Scientist: The target is a cyclase/dehydrase from Micromonosporaceae, with this sequence: MADSSTQSIIIGASPERVAAVICDFARYPEWTEAVRRTEVIEEYEDGYASQVRFTIDAGVLTDEYVLAYEYAEDLTRVEWHLVAPSKMQRSQRGSYDLVGNPDGTTTVTYTLEVELSVGMLGMFRRKAEKMIMDAALKQLKRRVEDTGAAR

The starting minibinder is: GLTPRERRRKQRRALEHALAAAFTLAMRGVTPAEARRLRALLRRLERAVRANDDDGVSETAERIAALLD

Backbone model:
């Protein structure tokens, strides 16, 4: 059991549809408020991204970093870690775990650890991770449910 | 009062906390209004640092950190 922060949300779609949105990295700038740009820089032989470069931009504050991704065969787990320190991040690792529910929804559990290049108090770090995860889960839910409704 | 060394250490920690808070907001995502407020506070912080305005640095850093609340 890790000391990582975790949060869960229920999304009104199948695990396969949730996983498809999580793995469609080219589209992240369309639905995440934080991500300005993505670039898939390496792929596994089956075409799933193995490394993705993210650019976040809040005006005068930016960061660019590469995450390495690993996938369970059934895509019920997607996990990543920061390949090398960025300007603002010393390390990052995280995961999504997807559990299909009997009613056709999916419980998504997000785990995140982020260490910044600047010093952080433990209580602040935990609060920060929780805020990032909460926003990410809500945006994922909206994207999945709106995309399903829009089609 | 604080010694000069203690003052510099306190200022550095306040700056680090403000930058950590700003990065957290960037990673969370910001509305246009929040982005404008954060941008203004970060510029104000930079000016206070350049002017060696210790009170301005501390006050502005606290305002940036408070955006997380």
């Amino acid at each position: 059991m890790a000391d990582s922060s975790t949060q869960s949300i229920i999304i009104g779609a199948s695990p396969e549809r949730v996983a498809a949105v999580i793995c469609d990295f080219a589209r992240y700038p369309e639905w995440t408020e934080a991500v300005r740009r993505t670039e898939v820089i390496e792929e596994y032989e089956d075409g799933y991204a193995s490394q993705v470069r993210f650019t976040i931009d809040a005006g005068v504050l930016t960061d660019e970093y590469v995450l390495a991704y690993e996938y369970a065969e059934d895509l019920t787990r997607v996990e990543w870690h920061l390949v090398a320190p960025s300007k603002m991040q010393r390390s990052q690792r995280g995961s999504y775990d997807l559990v299909g529910n009997p009613d056709g929804t999916t419980t998504v559990t997000y785990t995140l650890e982020v260490e910044l290049s600047v010093g952080m108090l433990g209580m602040f770090r935990r609060k920060a991770e929780k805020m990032i995860m909460d926003a990410a889960l809500k945006q994922l839910k909206r994207r999945v449910e709106d995309t399903g409704a829009a089609r | 009062g604080l010694t000069p060394r203690e003052r510099r250490r306190k200022q550095r920690r306040a700056l680090e906390h403000a930058l950590a808070a700003a990065f957290t907001l960037a990673m969370r995502g910001v509305t246009p209004a929040e982005a404008r407020r954060l941008r203004a506070l970060l510029r104000r912080l930079e000016r206070a640092v350049r002017a060696n305005d210790d009170d301005g640095v501390s006050e502005t850093a606290e305002r940036i950190a408070a955006l997380l609340d």

Colleague: All the structures and outcomes here are computed from predictions of the binding interface, not measured.

Scientist: What does Glu16Leu, in the binder's first helix, do?

Colleague: The modelled interaction gets much weaker, so the start remains the running best. Glu16 rests against the target's Val118, and leucine might seem a natural partner for valine, but this design cannot be placed reliably on the target. Whether the lost charge or the new shape is responsible stays unclear.

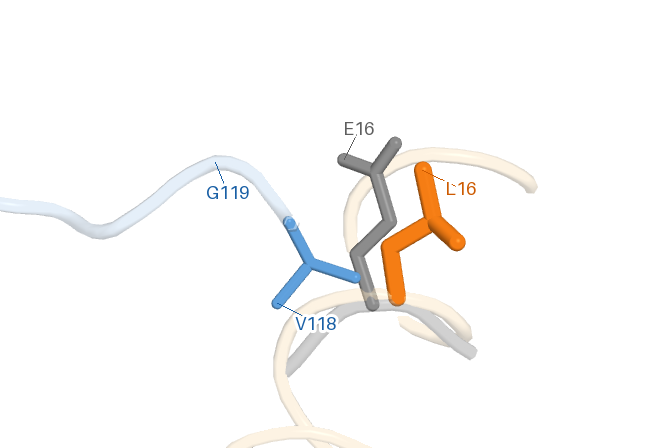
Glu16Leu, laid onto the earlier design's pose near target Val118 and Gly119, with the old side chain gray, the new one orange and target residues blue. In every panel, a dashed line is a polar contact in that particular model; a bond that most other predictions lack is treated as absent in the text.

Scientist: And Val30Pro, in the loop after that helix?

Colleague: That weakens the modelled interaction, and valine stays. Val30 only grazes the target's Glu33, while with proline the binder's position becomes uncertain. Proline restricts the backbone, so it may interfere with the turn between the helices.

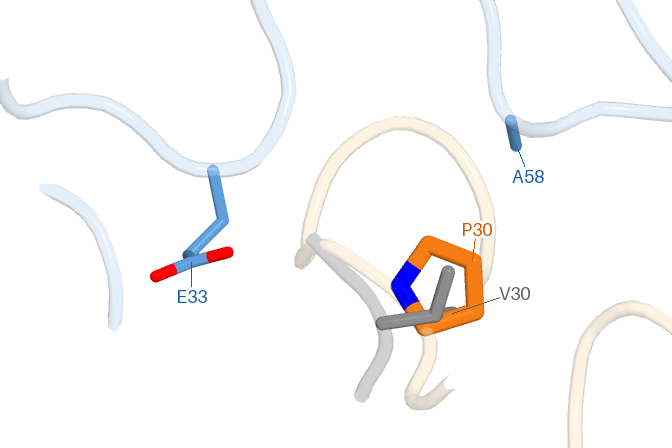
Val30Pro, shown with the target's Glu33 and Ala58.

Scientist: How about Ala22Ser in the first helix?

Colleague: The modelled interaction is about the same, and the swap is not kept. Either side chain just brushes the target's Leu61, although the binder's Val30 now settles against target Ala58. A small hydroxyl seems to be tolerated without adding anything useful.

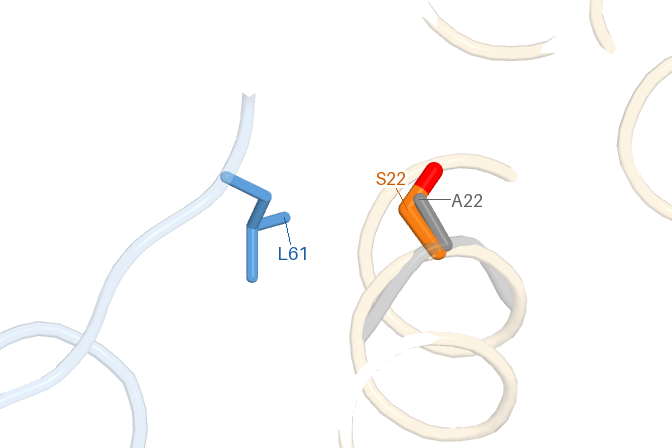
Ala22Ser beside the target's Leu61.

Scientist: What happens with Ala20Ile, on the same helix?

Colleague: The modelled interaction becomes far weaker, so alanine stays. Its methyl group nestles against the target's Met120 and Phe124, whereas the isoleucine design has no dependable placement. My inference is that this spot is too tight for a larger side chain, even a hydrophobic one.

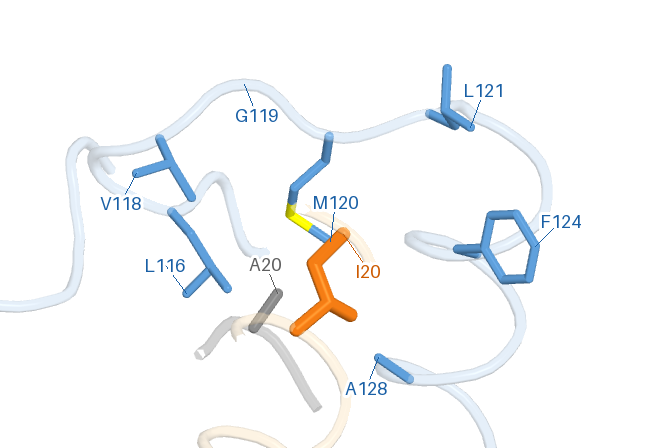
Ala20Ile among target residues including Leu116, Met120, Phe124 and Ala128.

Scientist: And Ala26Tyr, near the end of that helix?

Colleague: It gives a weaker modelled interaction and is dropped. Ala26 lies at the edge of contact with the target's Ala34, Ile56, Ala58 and Leu61. An aromatic ring may need more room than they leave, but the predicted arrangement is too uncertain to show where it goes.

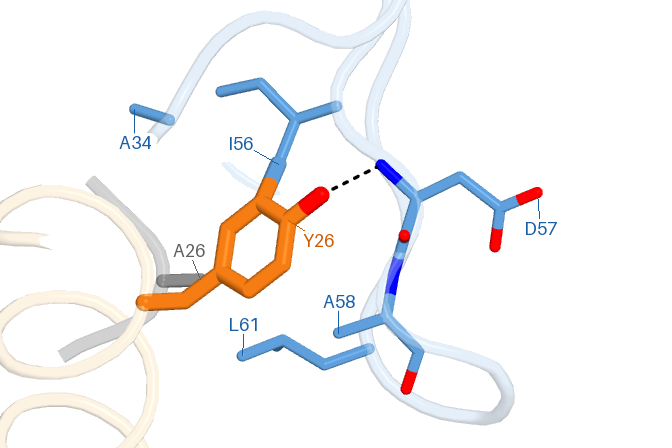
Ala26Tyr with the target's Ala34, Ile56, Asp57, Ala58 and Leu61.

Scientist: What about Ala21Val, also in the first helix?

Colleague: The modelled interaction gets much stronger, and this design becomes the running best. Alanine hardly reaches the target's Phe124, while valine sits against it, plausibly covering more of the nonpolar ring. Elsewhere, binder Val30 meets target Ala58, binder Leu38 meets target Val60, and binder Phe23 trades the target's Ile56 and Asp63 for Val114. The benefit may therefore extend beyond the swapped residue.

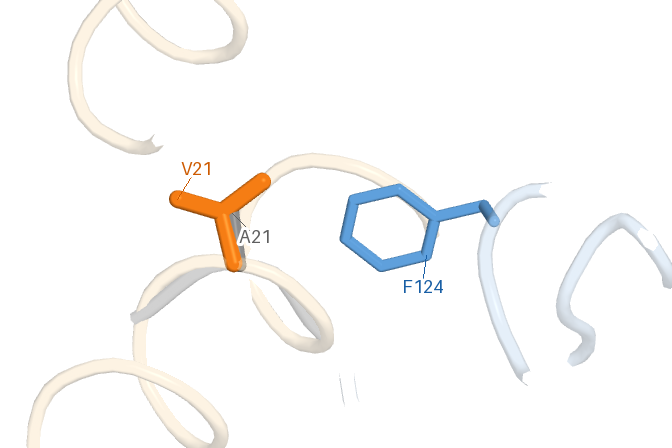
Ala21Val next to the target's Phe124.

Scientist: With Val21 in place, what does Arg39Met in the second helix do?

Colleague: It makes the modelled interaction much weaker, so arginine stays. Both side chains lie against the target's Val60, but binder Ala20 loses target Met120 and binder Val30 loses target Ala58. The binder's Phe23 also shifts from target Val114 back to Ile56 and Asp63. Replacing the charged side chain appears to alter how the whole binder sits.

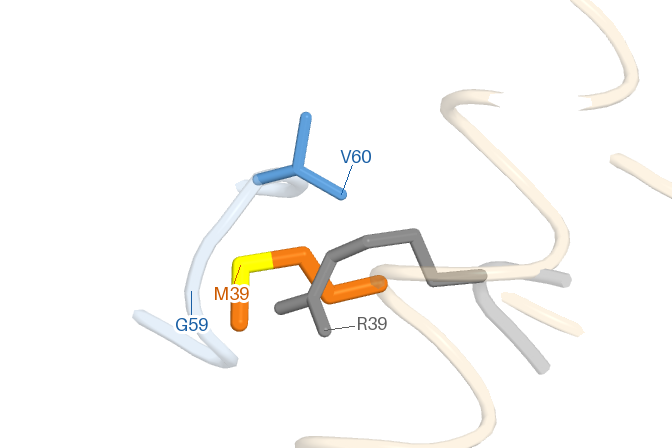
Arg39Met alongside the target's Gly59 and Val60.

Scientist: And Arg28Gln, at the end of the first helix?

Colleague: The modelled interaction weakens, and the swap is set aside. Both residues touch the target's Ala135 and hydrogen-bond through their backbone to its Gln139. Glutamine also contacts target Met131 and hydrogen-bonds to that residue's backbone, so the contacts don't explain the decline. Arginine's charge may matter.

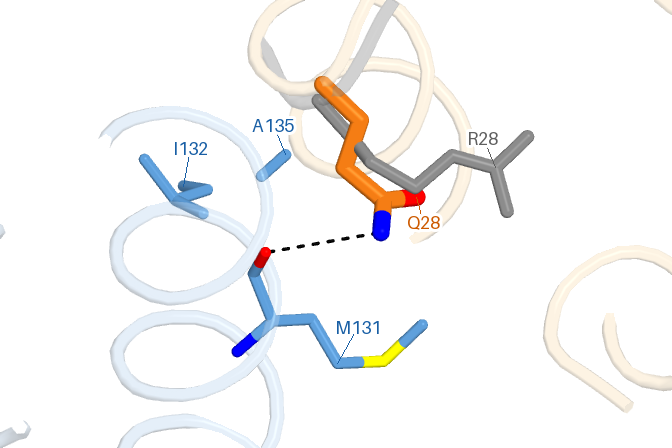
Arg28Gln with the target's Met131, Ile132 and Ala135.

Scientist: How does Ala26Met fare in that helix?

Colleague: The modelled interaction is far weaker, so Ala26 remains. Methionine presses against the target's Ile56, Ala58 and Leu61, which alanine only skims, but binder Leu38 loses target Val60. Taken with the tyrosine design, this suggests that bulk here gets in the way of a close fit to the target's loop.

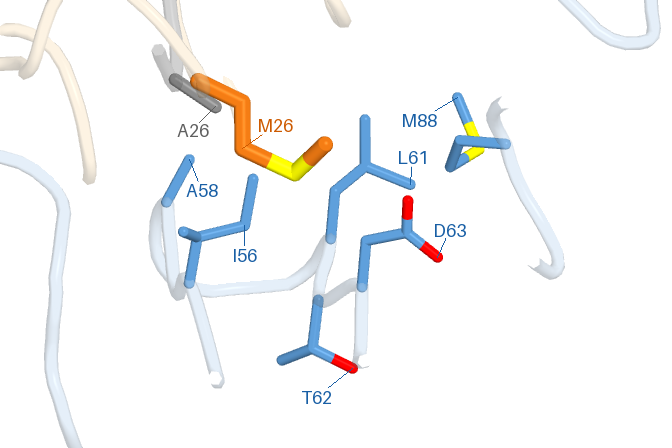
Ala26Met amid target residues including Ile56, Ala58 and Leu61.

Scientist: What about Ala65Asp, in the third helix?

Colleague: That strengthens the modelled interaction, and it joins Val21 in the running best. Neither alanine nor aspartate keeps a consistent contact with the target, though the binder's nearby Leu68 now reaches target Lys127. The negative charge might complement that lysine from a distance, but no direct contact supports the idea.

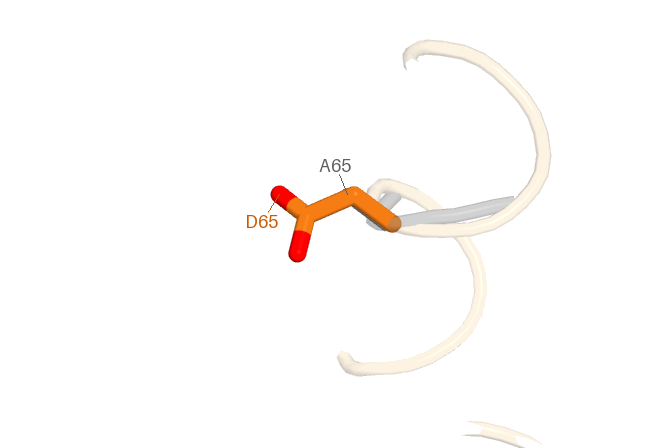
Ala65Asp, with no target residue close enough to be drawn.

Scientist: And Ala35Ile in the second helix?

Colleague: The modelled interaction is essentially unchanged, and the running best keeps alanine. Ala35 brushes the target's Ala58, and isoleucine adds only a glancing touch on its Val60. The position seems too peripheral for the extra hydrophobic surface to become buried.

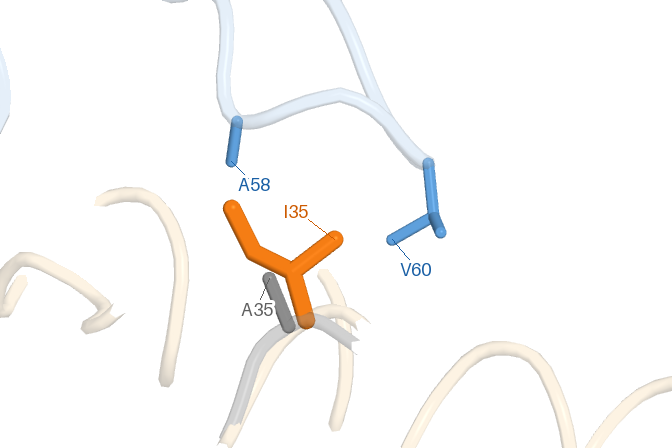
Ala35Ile near the target's Ala58 and Val60.

Scientist: What does Leu38Tyr do, one turn along?

Colleague: The modelled interaction gets stronger, so Tyr38 is carried forward with Val21 and Asp65. Like leucine, tyrosine leans on the target's Val60. Binder Ala22 now meets that valine too, binder Arg39 hydrogen-bonds to the backbone of target Gly59, and binder Phe23 reaches target Ile132, although binder Leu68 leaves target Lys127. The broad ring may seat this target loop more snugly.

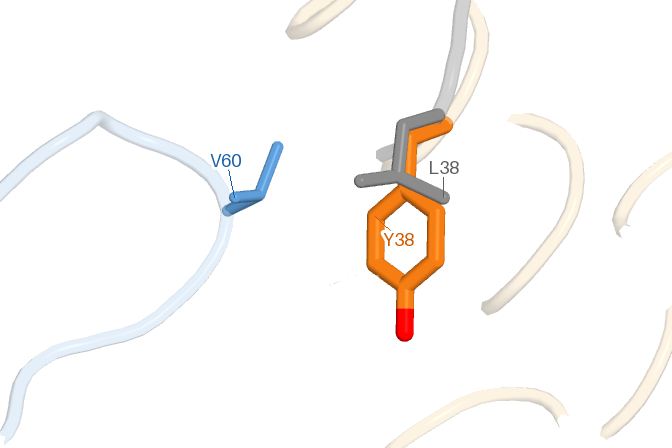
Leu38Tyr beside the target's Val60.

Scientist: Back in the first helix, what about Val21Met?

Colleague: The modelled interaction comes out weaker, and valine is retained. Methionine still contacts the target's Phe124, but binder Thr24 loses target Met131. Valine may be the best-matched size of the three, reaching further than alanine without methionine's length and flexibility.

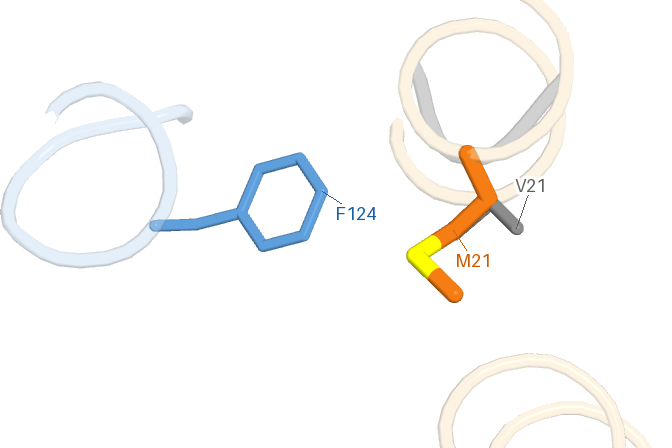
Val21Met with the target's Phe124.

Scientist: And Ala22Ile, next door?

Colleague: It weakens the modelled interaction greatly and is not kept. Both residues contact the target's Val60 and Leu61, but the surroundings rearrange. Binder Leu19 loses target Val118, and binder Phe23 exchanges target Val114 and Ile132 for Asp63. Binder Thr24 and Arg28 pick up target Ile132 and Met131, respectively. Since serine is tolerated in the starting design, size is the likely problem, with isoleucine nudging the helix out of place.

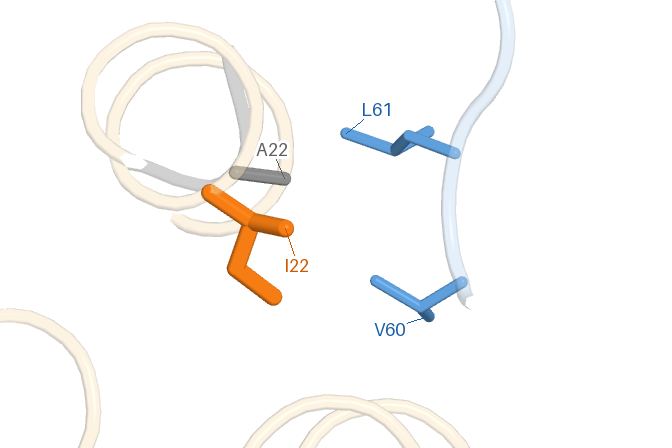
Ala22Ile next to the target's Val60 and Leu61.

Scientist: How does Phe23Tyr turn out, on the same helix?

Colleague: The modelled interaction holds about level, so phenylalanine stays. Either ring sits among the target's Leu61, Met88, Gln89, Val114, Leu116 and Ile132, and tyrosine adds a hydrogen bond to that glutamine. The bond may merely repay the cost of taking the hydroxyl out of water.

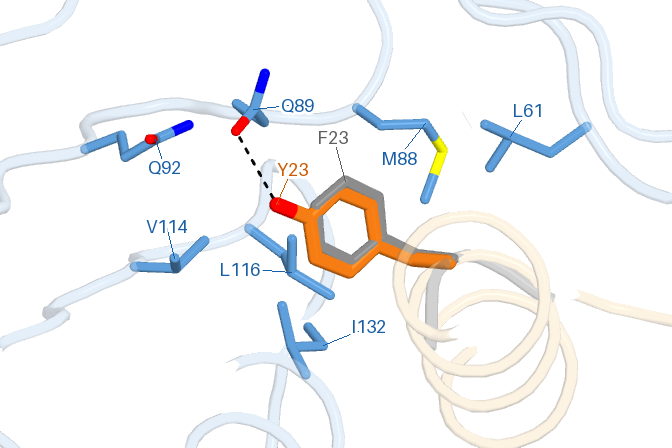
Phe23Tyr among target residues including Leu61, Met88, Gln89, Val114, Leu116 and Ile132.

Scientist: What about its neighbor, with Thr24Phe?

Colleague: The modelled interaction gets weaker, and threonine remains. Thr24 touches the target's Ala128 and Met131, while phenylalanine touches the target's Leu116, Met120, Ala128 and Ile132. Meanwhile binder Phe23 loses target Ile132, and binder Ala26 loses target Leu61. The new ring seems to compete for space the adjacent ring already uses.

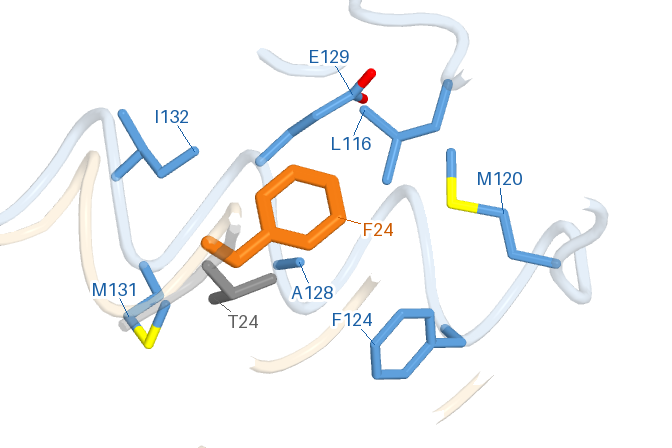
Thr24Phe with target residues including Leu116, Met120, Ala128, Met131 and Ile132.

Scientist: And Ala20Tyr, a turn earlier?

Colleague: That design has a much weaker modelled interaction and is dropped. Tyrosine keeps alanine's contacts with target Met120 and Phe124, adds target Leu116 and Ala128, and hydrogen-bonds to the backbone of Phe124. However, the binder's Val21 and Leu68 both come away from that phenylalanine, as though the tyrosine acts as a wedge.

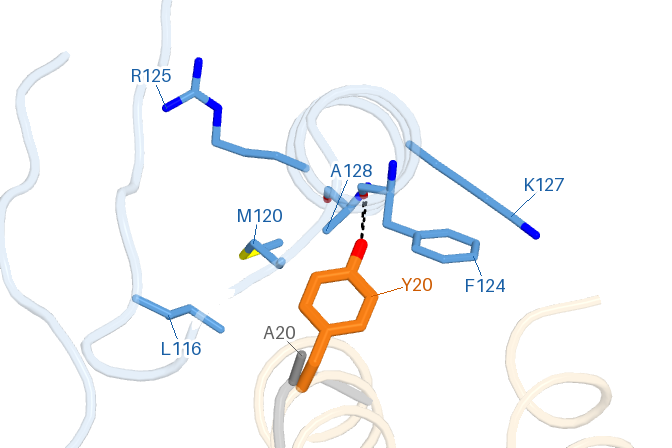
Ala20Tyr amid target residues including Leu116, Met120, Phe124 and Ala128.

Scientist: What does Ala20Leu do there?

Colleague: The modelled interaction again gets much weaker, leaving the running best as it is. Leucine contacts the target's Leu116, Phe124 and Ala128 but not its Met120, and binder Leu19 gains target Met88. Once more, binder Val21 and Leu68 lose target Phe124. Isoleucine, tyrosine and leucine together suggest that this position must stay small for the other residues to reach the target.

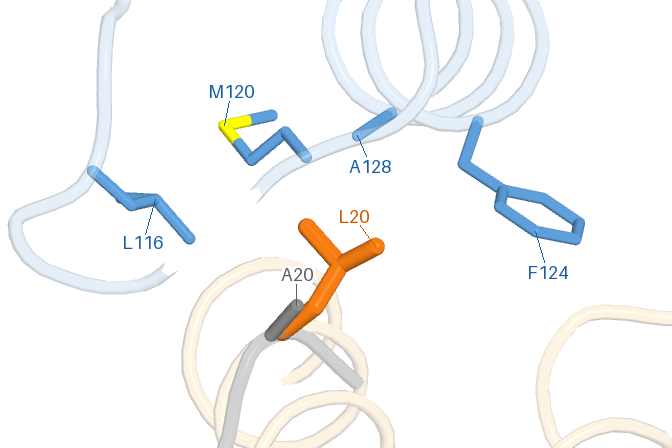
Ala20Leu with the target's Leu116, Met120, Phe124 and Ala128.

Scientist: Which design is best overall?

Colleague: The one carrying Ala21Val, Leu38Tyr and Ala65Asp. Its modelled interaction is much stronger than the start's, and its interface is predicted with confidence. Its sequence is: GLTPRERRRKQRRALEHALAVAFTLAMRGVTPAEARRYRALLRRLERAVRANDDDGVSETAERIDALLD

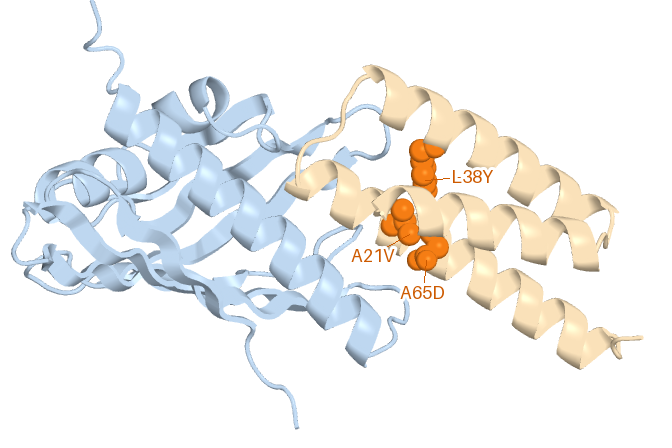
The whole final complex, with the target pale blue, the binder pale orange and the side chains that differ from the start as orange spheres.

Scientist: So what does this target want from a binder?

Colleague: The predictions favor a closely fitted, mostly hydrophobic face, supplied mainly by the first helix. Around the target's Phe124, they favor a small alanine at binder position 20 and a compact valine at 21, supported by the binder's His17 and Leu68. An aromatic ring at binder position 23 fills the patch around target Leu61, Val114, Leu116 and Ile132, with the binder's modest Thr24 and its Met27 alongside.

Against the target's loop from Ala58 to Leu61, they favor small residues at binder positions 22 and 26, tyrosine at 38 and arginine at 39. They also favor keeping the binder's Glu16 and Arg28 and placing aspartate at 65, though the reasons are less clear.

The things to avoid in the binder are bulk at 20, 22, 24 and 26, methionine at 21, proline at 30, and the uncharged replacements tried at 16, 28 and 39. Extra contacts at one side chain often come at the expense of others, so the predictions favor swaps that preserve the fit of the whole face.